Nanobody variants against a Bacteroidota PIN-family toxin

The target is a PIN-family toxin component of a toxin-antitoxin system from Bacteroidota.

Target sequence: MPHPGRLRLVVDTNIISYLLTSSFTSLVNGWRTGRFVVLFSEPQINELLDVLSRPRIRNRVPERIANTFITALRRNATRVETTSIVDVCRDKKDNFLLALAQDGLADLLITGDENLLVVERFGGTIILSPSEFTSAFN

Starting nanobody, numbered sequentially like the target: EVQLVESGGGLVQAGGSLRLFCAASGFTVSDHAMAWLRQAPGKRREWVALIRRSGSAVYADSVKDRFTISRDNAKNTVSLQMNSLKPEDTAIYFCARSNPYGVDLWGQGTQVTVSS

In silico complex, binder last:
Amino acid sequence: MPHPGRLRLVVDTNIISYLLTSSFTSLVNGWRTGRFVVLFSEPQINELLDVLSRPRIRNRVPERIANTFITALRRNATRVETTSIVDVCRDKKDNFLLALAQDGLADLLITGDENLLVVERFGGTIILSPSEFTSAFN
Amino acid sequence: EVQLVESGGGLVQAGGSLRLFCAASGFTVSDHAMAWLRQAPGKRREWVALIRRSGSAVYADSVKDRFTISRDNAKNTVSLQMNSLKPEDTAIYFCARSNPYGVDLWGQGTQVTVSS
Repeated sequence: MPHPGRLRLVVDTNIISYLLTSSFTSLVNGWRTGRFVVLFSEPQINELLDVLSRPRIRNRVPERIANTFITALRRNATRVETTSIVDVCRDKKDNFLLALAQDGLADLLITGDENLLVVERFGGTIILSPSEFTSAFN
Repeated sequence: EVQLVESGGGLVQAGGSLRLFCAASGFTVSDHAMAWLRQAPGKRREWVALIRRSGSAVYADSVKDRFTISRDNAKNTVSLQMNSLKPEDTAIYFCARSNPYGVDLWGQGTQVTVSS
């Protein structure tokens, strides 16, 4: 069971650009205020910090938004060591997200990937699109 | 022409029930996630309920256990059964077609007014 009153989320790193260029306020506010625990592996955190430091990305994303997200990664990210081997999907990245969700005891996996969305549920983890998440957690 | 047309709105007393309907034309509802959203006066538009392509549903906490979204594939319609209505449910209700990131087709909306 998840921690009472706080949902544990895995967010597909492929939707990070969507989050950085749109108002995904229910997730971002919940993460900032501690309503949601957002889970990452150490490689994902390192990749995100590296990507967000690149001049090309910094030119496309408002500096305030990028800096806020970097701060949130450093302060609010919950790190999970992924040890499970998952072989449900053909794509290695999809299986890695499921392994992260399993090892992190995630309640939700947020992704735009239809290959993951058709799975709907993996163990105790419900797979939702950003739209579905917003519908549930306005 | 691709469109969504809502019906079934009206005035109802608190504690009452109402059923909204959404007729789709130009596309098949079961090929998409479909949703109801609402906008109360002075408030932002908010998600109410969503039905996945699989037929499973997702609800906002504020309406969970009171509202039911459903789909009739033969009639190409989506409906929203609203029970135990409260004054705070007063809003314009919109039928919507959803992709993973948001709404890509809106209906015109239908007014629901819940009197105390």

Nothing here is tested at the bench; all structures and effects on binding are model predictions.

Variant 1. Two swaps in the nanobody's CDR2 take leucine 50 to asparagine and valine 58 to glutamine. Leu50 rests against target Glu132, and Val58 against Ser135 and Ala136 of the same helix. Predicted affinity decreases sharply, and the model cannot place the nanobody reliably. Polar amides probably cover this helix less well than hydrocarbon side chains.

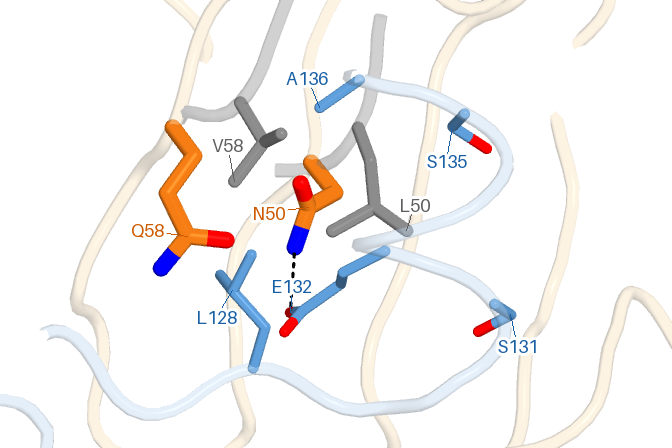
Leucine 50 to asparagine and valine 58 to glutamine near target Glu132, Ser135 and Ala136, with old side chains gray, new ones orange and target residues blue. Only one of the repeated predictions is pictured each time, with dashes for its possible hydrogen bonds; the text counts only contacts that most of the models share.

Variant 2. The swaps are serine 54 to tyrosine in CDR2 and tyrosine 101 to serine in CDR3. Ser54 hydrogen-bonds to target Glu120. Tyr101 lies against target Ile15, Tyr18, Gly112 and Pro130, while its backbone bonds to Tyr18 and Ser131. The variant is far inferior by the score and has no dependable binding geometry. Serine is likely too small to replace the ring, though the swap at 54 may also contribute.

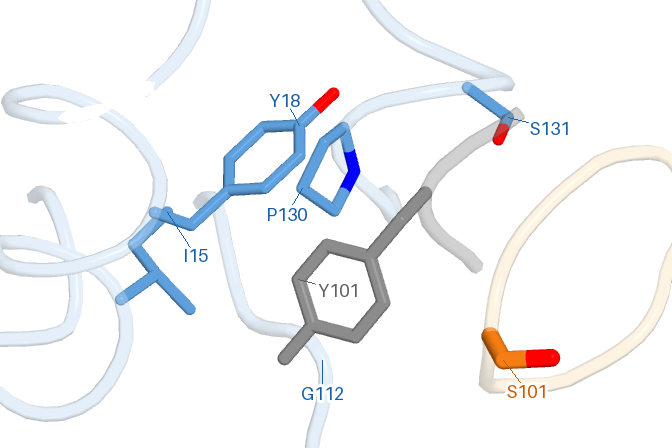
Tyrosine 101 to serine, overlaid on the parent pose, with target Ile15, Tyr18, Gly112 and Pro130.

Variant 3. This variant changes tyrosine 101 to methionine and glycine 102 to glutamine. Both original residues make backbone hydrogen bonds to target Ser131, and Tyr101 covers the patch around Ile15 and Pro130. Predicted affinity decreases steeply, leaving the docking uncertain. Methionine is hydrophobic but lacks a flat, rigid face, which may matter here; the two swaps cannot be separated.

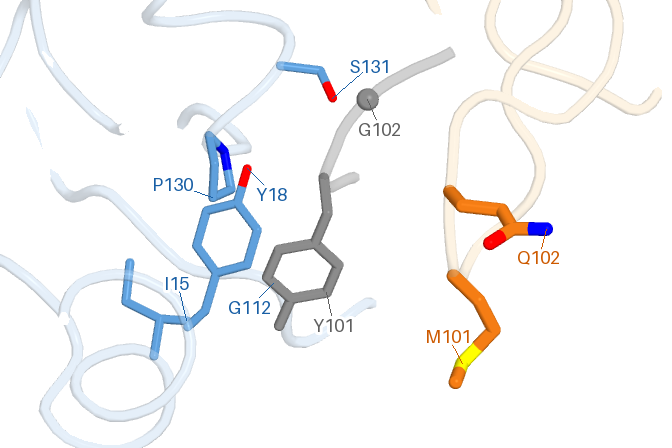
Tyrosine 101 to methionine and glycine 102 to glutamine, overlaid on the parent pose, near target Tyr18, Pro130 and Ser131.

Variant 4. A single CDR2 swap takes arginine 52 to tryptophan. Arg52 forms salt bridges with target Glu120 and Glu132 and hydrogen-bonds to the backbone of Ile127, in a strand. By the score, the result is greatly inferior, and no convincing complex emerges. A bulky, neutral indole presumably cannot replace a flexible cation between acidic side chains.

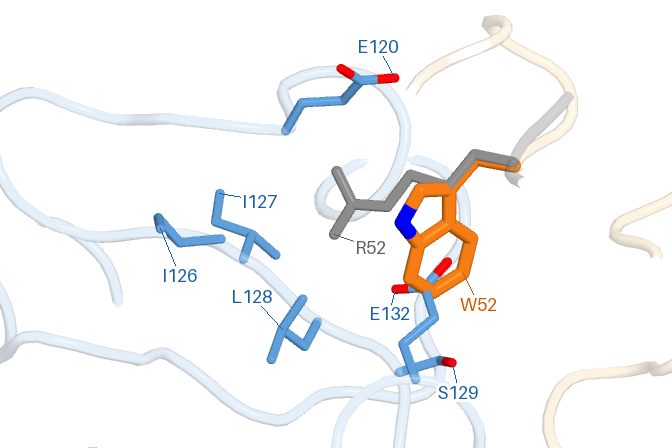
Arginine 52 to tryptophan, overlaid on the parent pose, with target Glu120, Ile127 and Glu132.

Variant 5. Tyrosine 101 to serine is paired with valine 103 to phenylalanine. Tyr101 sits against the target's Ile15 patch, whereas Val103 has no consistent contact. Predicted affinity again decreases heavily, without a reliable placement. Ser101 has now fared badly with different partners, which points toward loss of the ring as the shared cause.

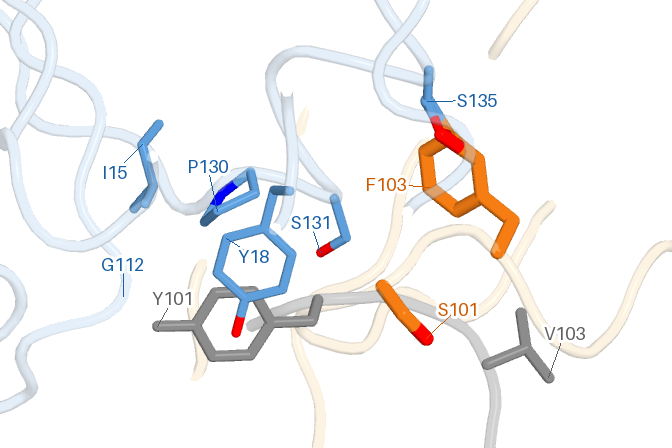
Tyrosine 101 to serine and valine 103 to phenylalanine, with target Ile15, Tyr18, Pro130 and Ser135.

Variant 6. In CDR2, the swaps are serine 54 to arginine and serine 56 to threonine. Ser54 hydrogen-bonds to target Glu120, which Ser56 only grazes. The variant is inferior by the score, and its pose is uncertain. Although arginine complements glutamate in charge, a short hydroxyl side chain may fit better beside Arg52. Neither swap is tested alone.

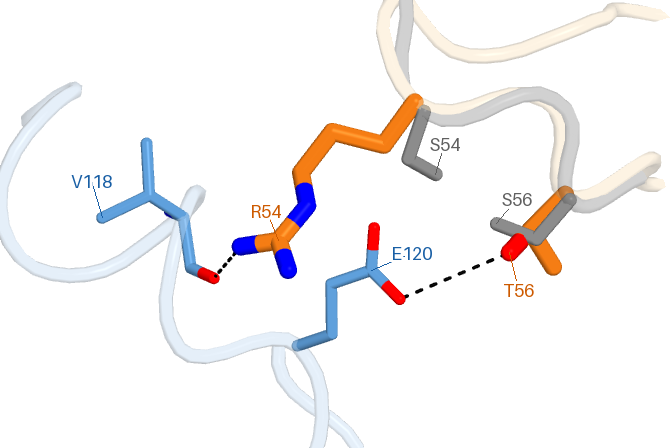
Serine 54 to arginine and serine 56 to threonine near target Val118 and Glu120.

Variant 7. Here CDR2 takes valine 58 to isoleucine and tyrosine 59 to lysine. Val58 contacts target Ser135 and Ala136, and Tyr59 only brushes them. Predicted affinity increases, and this becomes the parent sequence. Ile58 now meets Glu132 and Ala136, Lys59 stays peripheral, and the nanobody's Ser98 loses its hydrogen bond to target Ser131. Isoleucine's extra carbon may improve the fit along the helix, but the gain belongs to the pair.

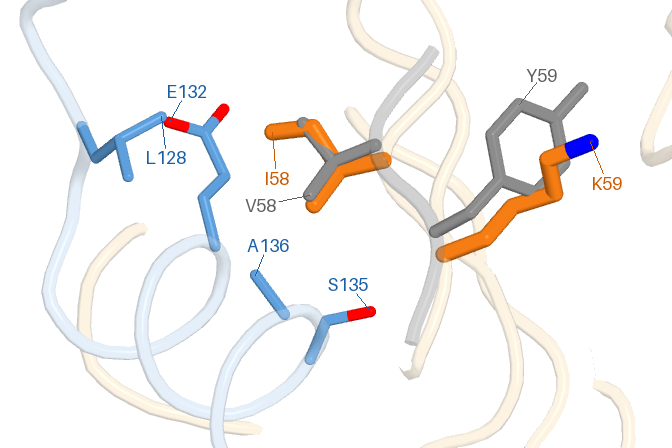
Valine 58 to isoleucine and tyrosine 59 to lysine beside target Glu132, Ser135 and Ala136.

Variant 8. The only swap is alanine 33 to arginine, at a CDR1 position with no lasting target contact. The variant is superior by the score and is carried forward. Arg33 forms salt bridges with target Glu114 and Glu132. At target Ser131, the bond from Ser98 returns, while backbone bonds from Tyr101 and Gly102 disappear. Reaching an acidic pair that alanine cannot touch apparently outweighs those losses.

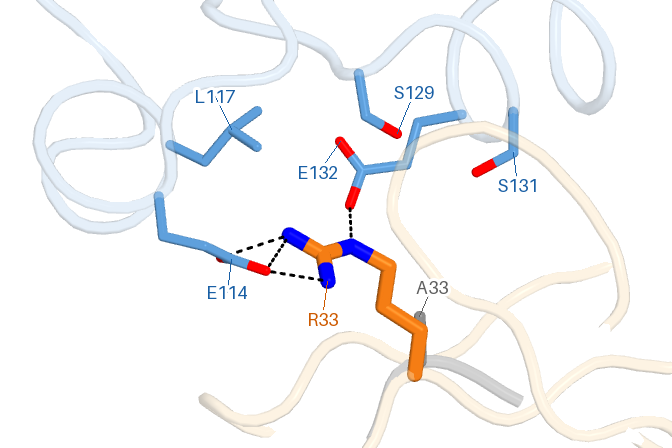
Alanine 33 to arginine with target Glu114, Ser131 and Glu132.

Variant 9. CDR3 receives serine 98 to tyrosine, replacing a hydrogen-bond partner of target Ser131. Predicted affinity decreases. Tyr98 lies against Ser131 and Ser135 and hydrogen-bonds to the latter. However, framework Trp47 trades contact with target Ser131 and Thr134 for Ala136, and Arg52 no longer packs against Glu132. The large ring seems to gain its contacts at its neighbors' expense.

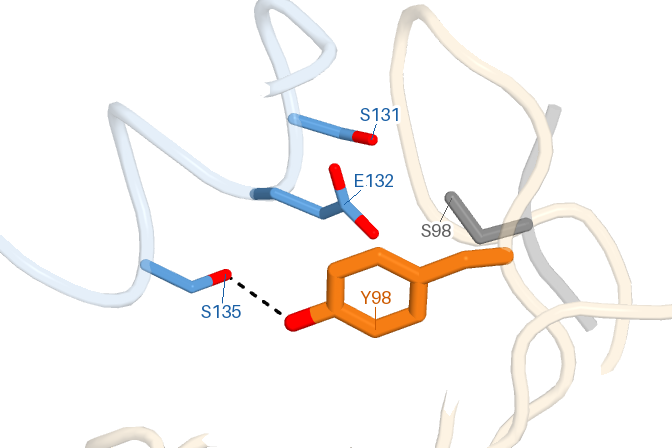
Serine 98 to tyrosine beside target Ser131, Glu132 and Ser135.

Variant 10. The swaps are arginine 53 to isoleucine in CDR2 and serine 98 to valine. Arg53 skims target Glu114, and Ser98 bonds to Ser131. Predicted affinity increases, making this the new parent sequence. Ile53 has no persistent contact, and Val98 hardly reaches Ser131. Nanobody Trp47 leaves Ser131 and gains packing and a backbone hydrogen bond with target Asn138. Leu50 gains contact with target Ser135, while Ala60 loses its backbone bond there. The benefit may come from this resettling, since the new side chains' own contacts do not explain it.

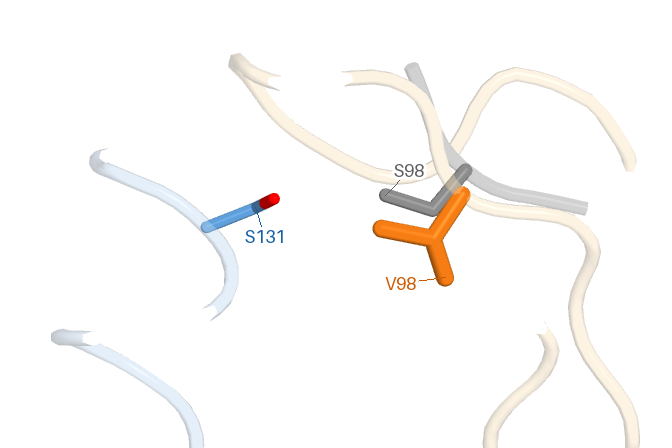
Serine 98 to valine next to target Ser131.

Variant 11. This pair is arginine 33 to threonine and proline 100 to glycine. Arg33 bridges target Glu114 and Glu132. Pro100, in CDR3, rests on target Leu117, and its backbone bonds to Ser129 and Ser131. The variant is far inferior by the score, with no trustworthy pose. Threonine removes the charge and glycine probably loosens the loop; either could hurt.

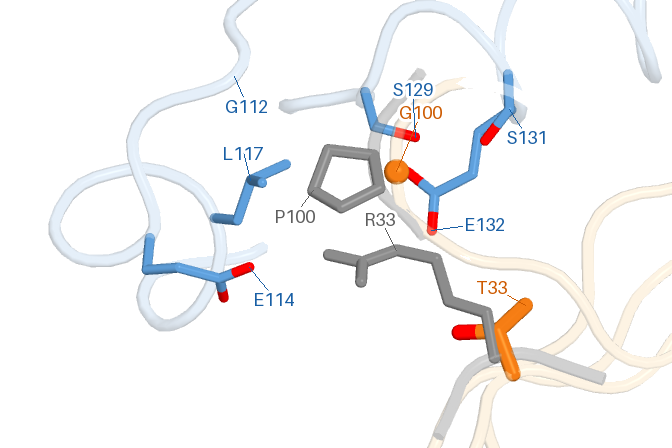
Arginine 33 to threonine and proline 100 to glycine with target Glu114, Leu117, Ser131 and Glu132.

Variant 12. The same positions take arginine 33 to tyrosine and proline 100 to tryptophan, replacing the partners of the target's acidic pair and Leu117. A large decrease in predicted affinity follows, and the binding mode is unresolved. The aromatic rings supply neither positive charge nor proline's backbone constraint, and they may crowd the site.

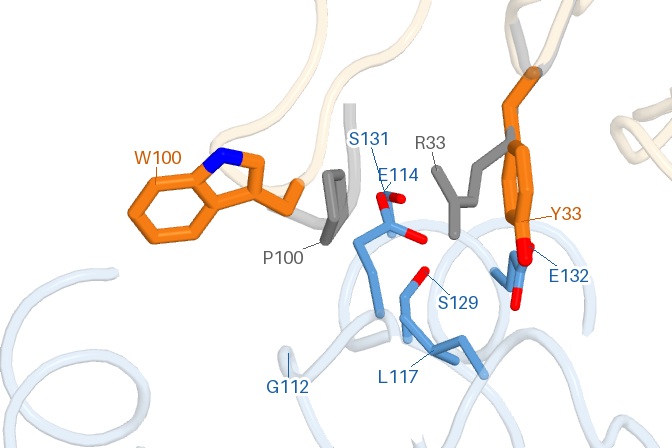
Arginine 33 to tyrosine and proline 100 to tryptophan, overlaid on the parent pose, with target Glu114, Leu117 and Glu132.

Variant 13. The swaps are arginine 52 to phenylalanine and serine 54 to asparagine. In the current parent, Arg52 touches target Glu120, salt-bridges to Glu132 and bonds to the Ile127 backbone; Ser54 bonds to Glu120. Predicted affinity decreases markedly, and the model settles on no clear arrangement. As with tryptophan, losing arginine's charge and hydrogen-bond donors is a plausible cause, though Asn54 may add to it.

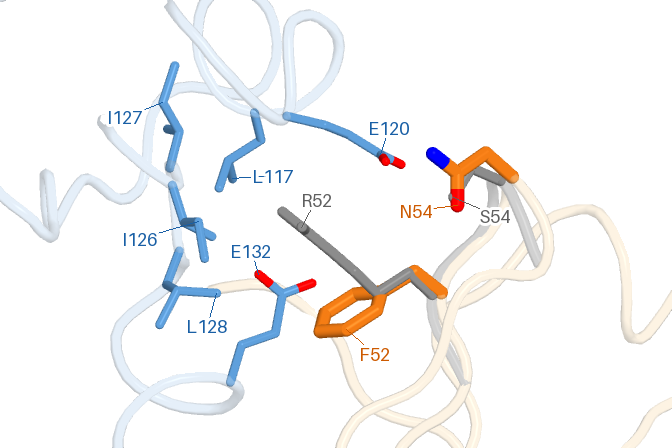
Arginine 52 to phenylalanine and serine 54 to asparagine, overlaid on the parent pose, with target Glu120, Ile127 and Glu132.

Variant 14. Two conservative swaps take arginine 33 to lysine and tyrosine 101 to phenylalanine. Arg33 pairs with target Glu114 and Glu132, and Tyr101 covers the Ile15 patch. The score places this variant far below the parent sequence. Phe101 keeps all of tyrosine's contacts. Lys33 holds Glu132 and bonds to target Ser129 but misses Glu114. Among other shifts, nanobody Asp61 gains a salt bridge to target Arg35, and Trp47 stops packing against Asn138. Lysine's single amino group may be unable to span both glutamates.

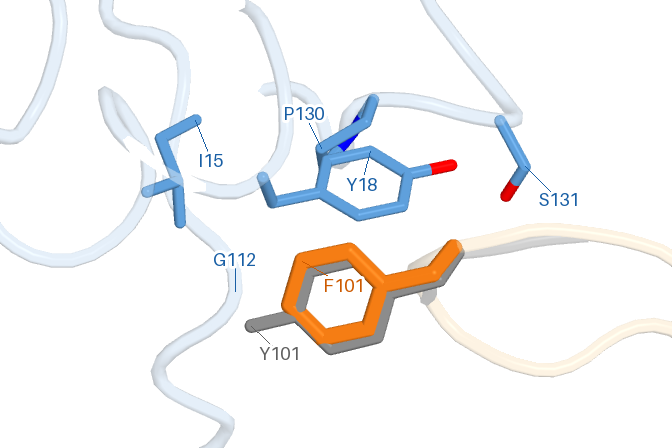
Tyrosine 101 to phenylalanine with target Ile15, Tyr18, Gly112 and Pro130.

Variant 15. Arginine 52 to methionine accompanies proline 100 to arginine. Arg52 engages target Glu120, Ile127 and Glu132, while Pro100 meets Leu117, Ser129 and Ser131. Predicted affinity decreases severely, and no well-defined complex results. Methionine is long but uncharged, and arginine is probably a poor substitute for a compact ring against leucine. Their separate costs are unknown.

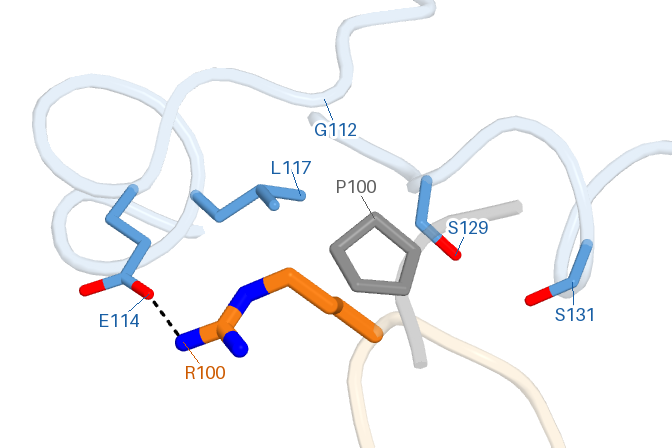
Proline 100 to arginine near target Leu117, Ser129 and Ser131.

Variant 16. The swaps are tyrosine 101 to phenylalanine and glycine 102 to arginine. Tyr101 contacts target Ile15, Tyr18, Gly112 and Pro130, and Gly102 now only grazes Ser131. Predicted affinity is essentially unchanged, so the parent sequence stays. Phe101 preserves the packing and the backbone bond to Tyr18, while Arg102 lightly touches Tyr18 and Ser131. The tyrosine hydroxyl appears dispensable, which makes Lys33 the likelier cause of the decrease in variant 14.

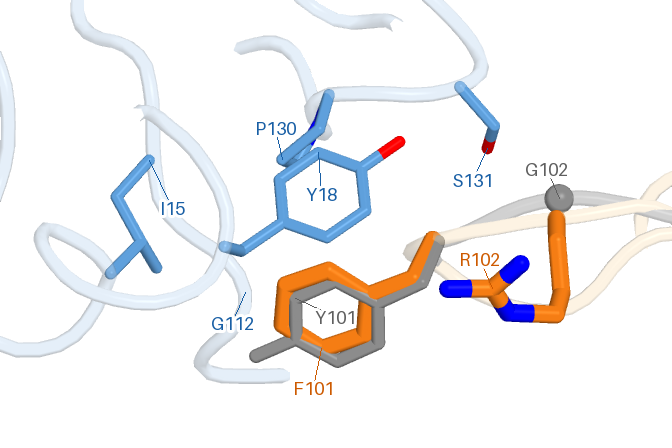
Tyrosine 101 to phenylalanine and glycine 102 to arginine with target Ile15, Tyr18, Pro130 and Ser131.

Variant 17. Proline 100 to glycine is made alone, at the residue that touches target Leu117 and bonds through its backbone to Ser129 and Ser131. The variant is far inferior by the score and cannot be placed with confidence. This swap is therefore damaging even with Arg33 intact. Proline likely both covers Leu117 and holds the loop in shape for hydrogen bonding.

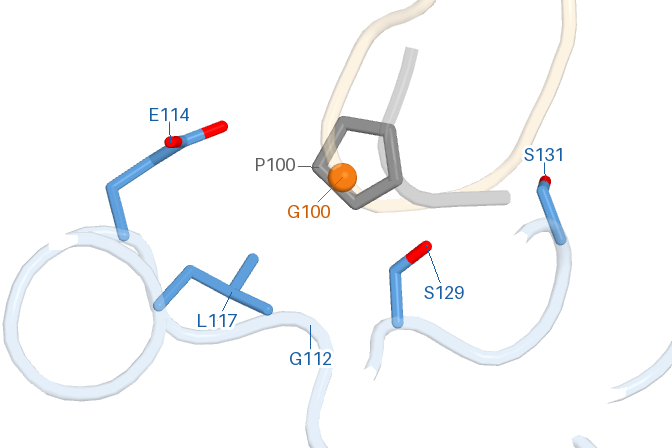
Proline 100 to glycine with target Leu117, Ser129 and Ser131.

Variant 18. CDR3 takes asparagine 99 to valine and tyrosine 101 to proline. The Asn99 backbone bonds to target Ser131, and Tyr101 supplies ring packing and a backbone bond to Tyr18. Predicted affinity decreases greatly, with the pose left in doubt. Proline removes both the aromatic face and the backbone NH, and either swap could distort the loop.

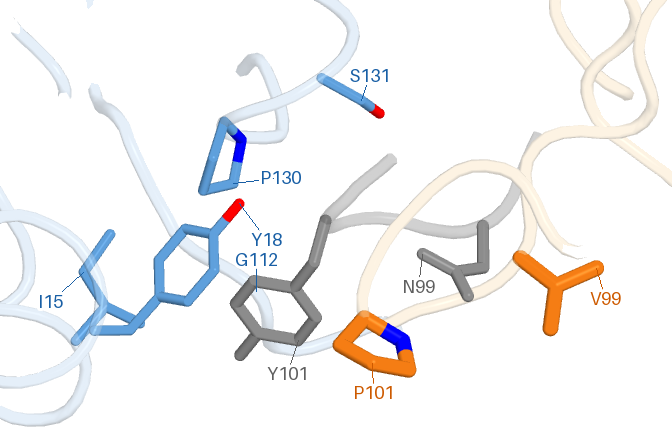
Asparagine 99 to valine and tyrosine 101 to proline, overlaid on the parent pose, with target Tyr18, Pro130 and Ser131.

The best design overall is variant 10, which carries Arg33, Ile53, Ile58, Lys59 and Val98. Its predicted affinity is far above that of the starting nanobody, and its interface is modelled with confidence.

Final sequence: EVQLVESGGGLVQAGGSLRLFCAASGFTVSDHRMAWLRQAPGKRREWVALIRISGSAIKADSVKDRFTISRDNAKNTVSLQMNSLKPEDTAIYFCARVNPYGVDLWGQGTQVTVSS

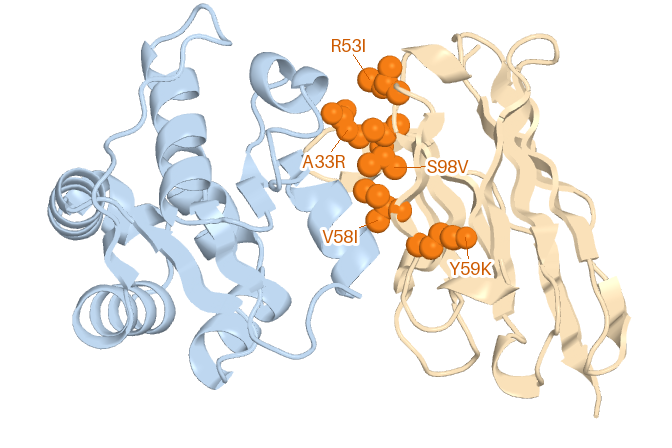
The final complex, with the target pale blue, the nanobody pale orange and side chains that differ from the start as orange spheres.

Against this target, the predictions favor arginine at nanobody positions 33 and 52, facing the acidic surface of target Glu114, Glu120 and Glu132, with a small serine at 54 bonding to Glu120. In CDR3, they favor proline at 100 against target Leu117 and an aromatic ring at 101, tyrosine or apparently phenylalanine, against Ile15, Tyr18, Gly112 and Pro130. The backbone of Asn99 and Pro100 should stay positioned to bond with target Ser131. Along the target helix from Glu132 to Ala136, the favored cover is hydrophobic, supplied by Trp47, Leu50 and Ile58, with a compact residue nearby at 98.

The predictions disfavor tryptophan at 52, tyrosine at 98 and glycine at 100, each tested alone. Paired swaps also argue against other neutral residues at 52, lysine at 33, polar amides at 50 and 58, and nonaromatic residues at 101.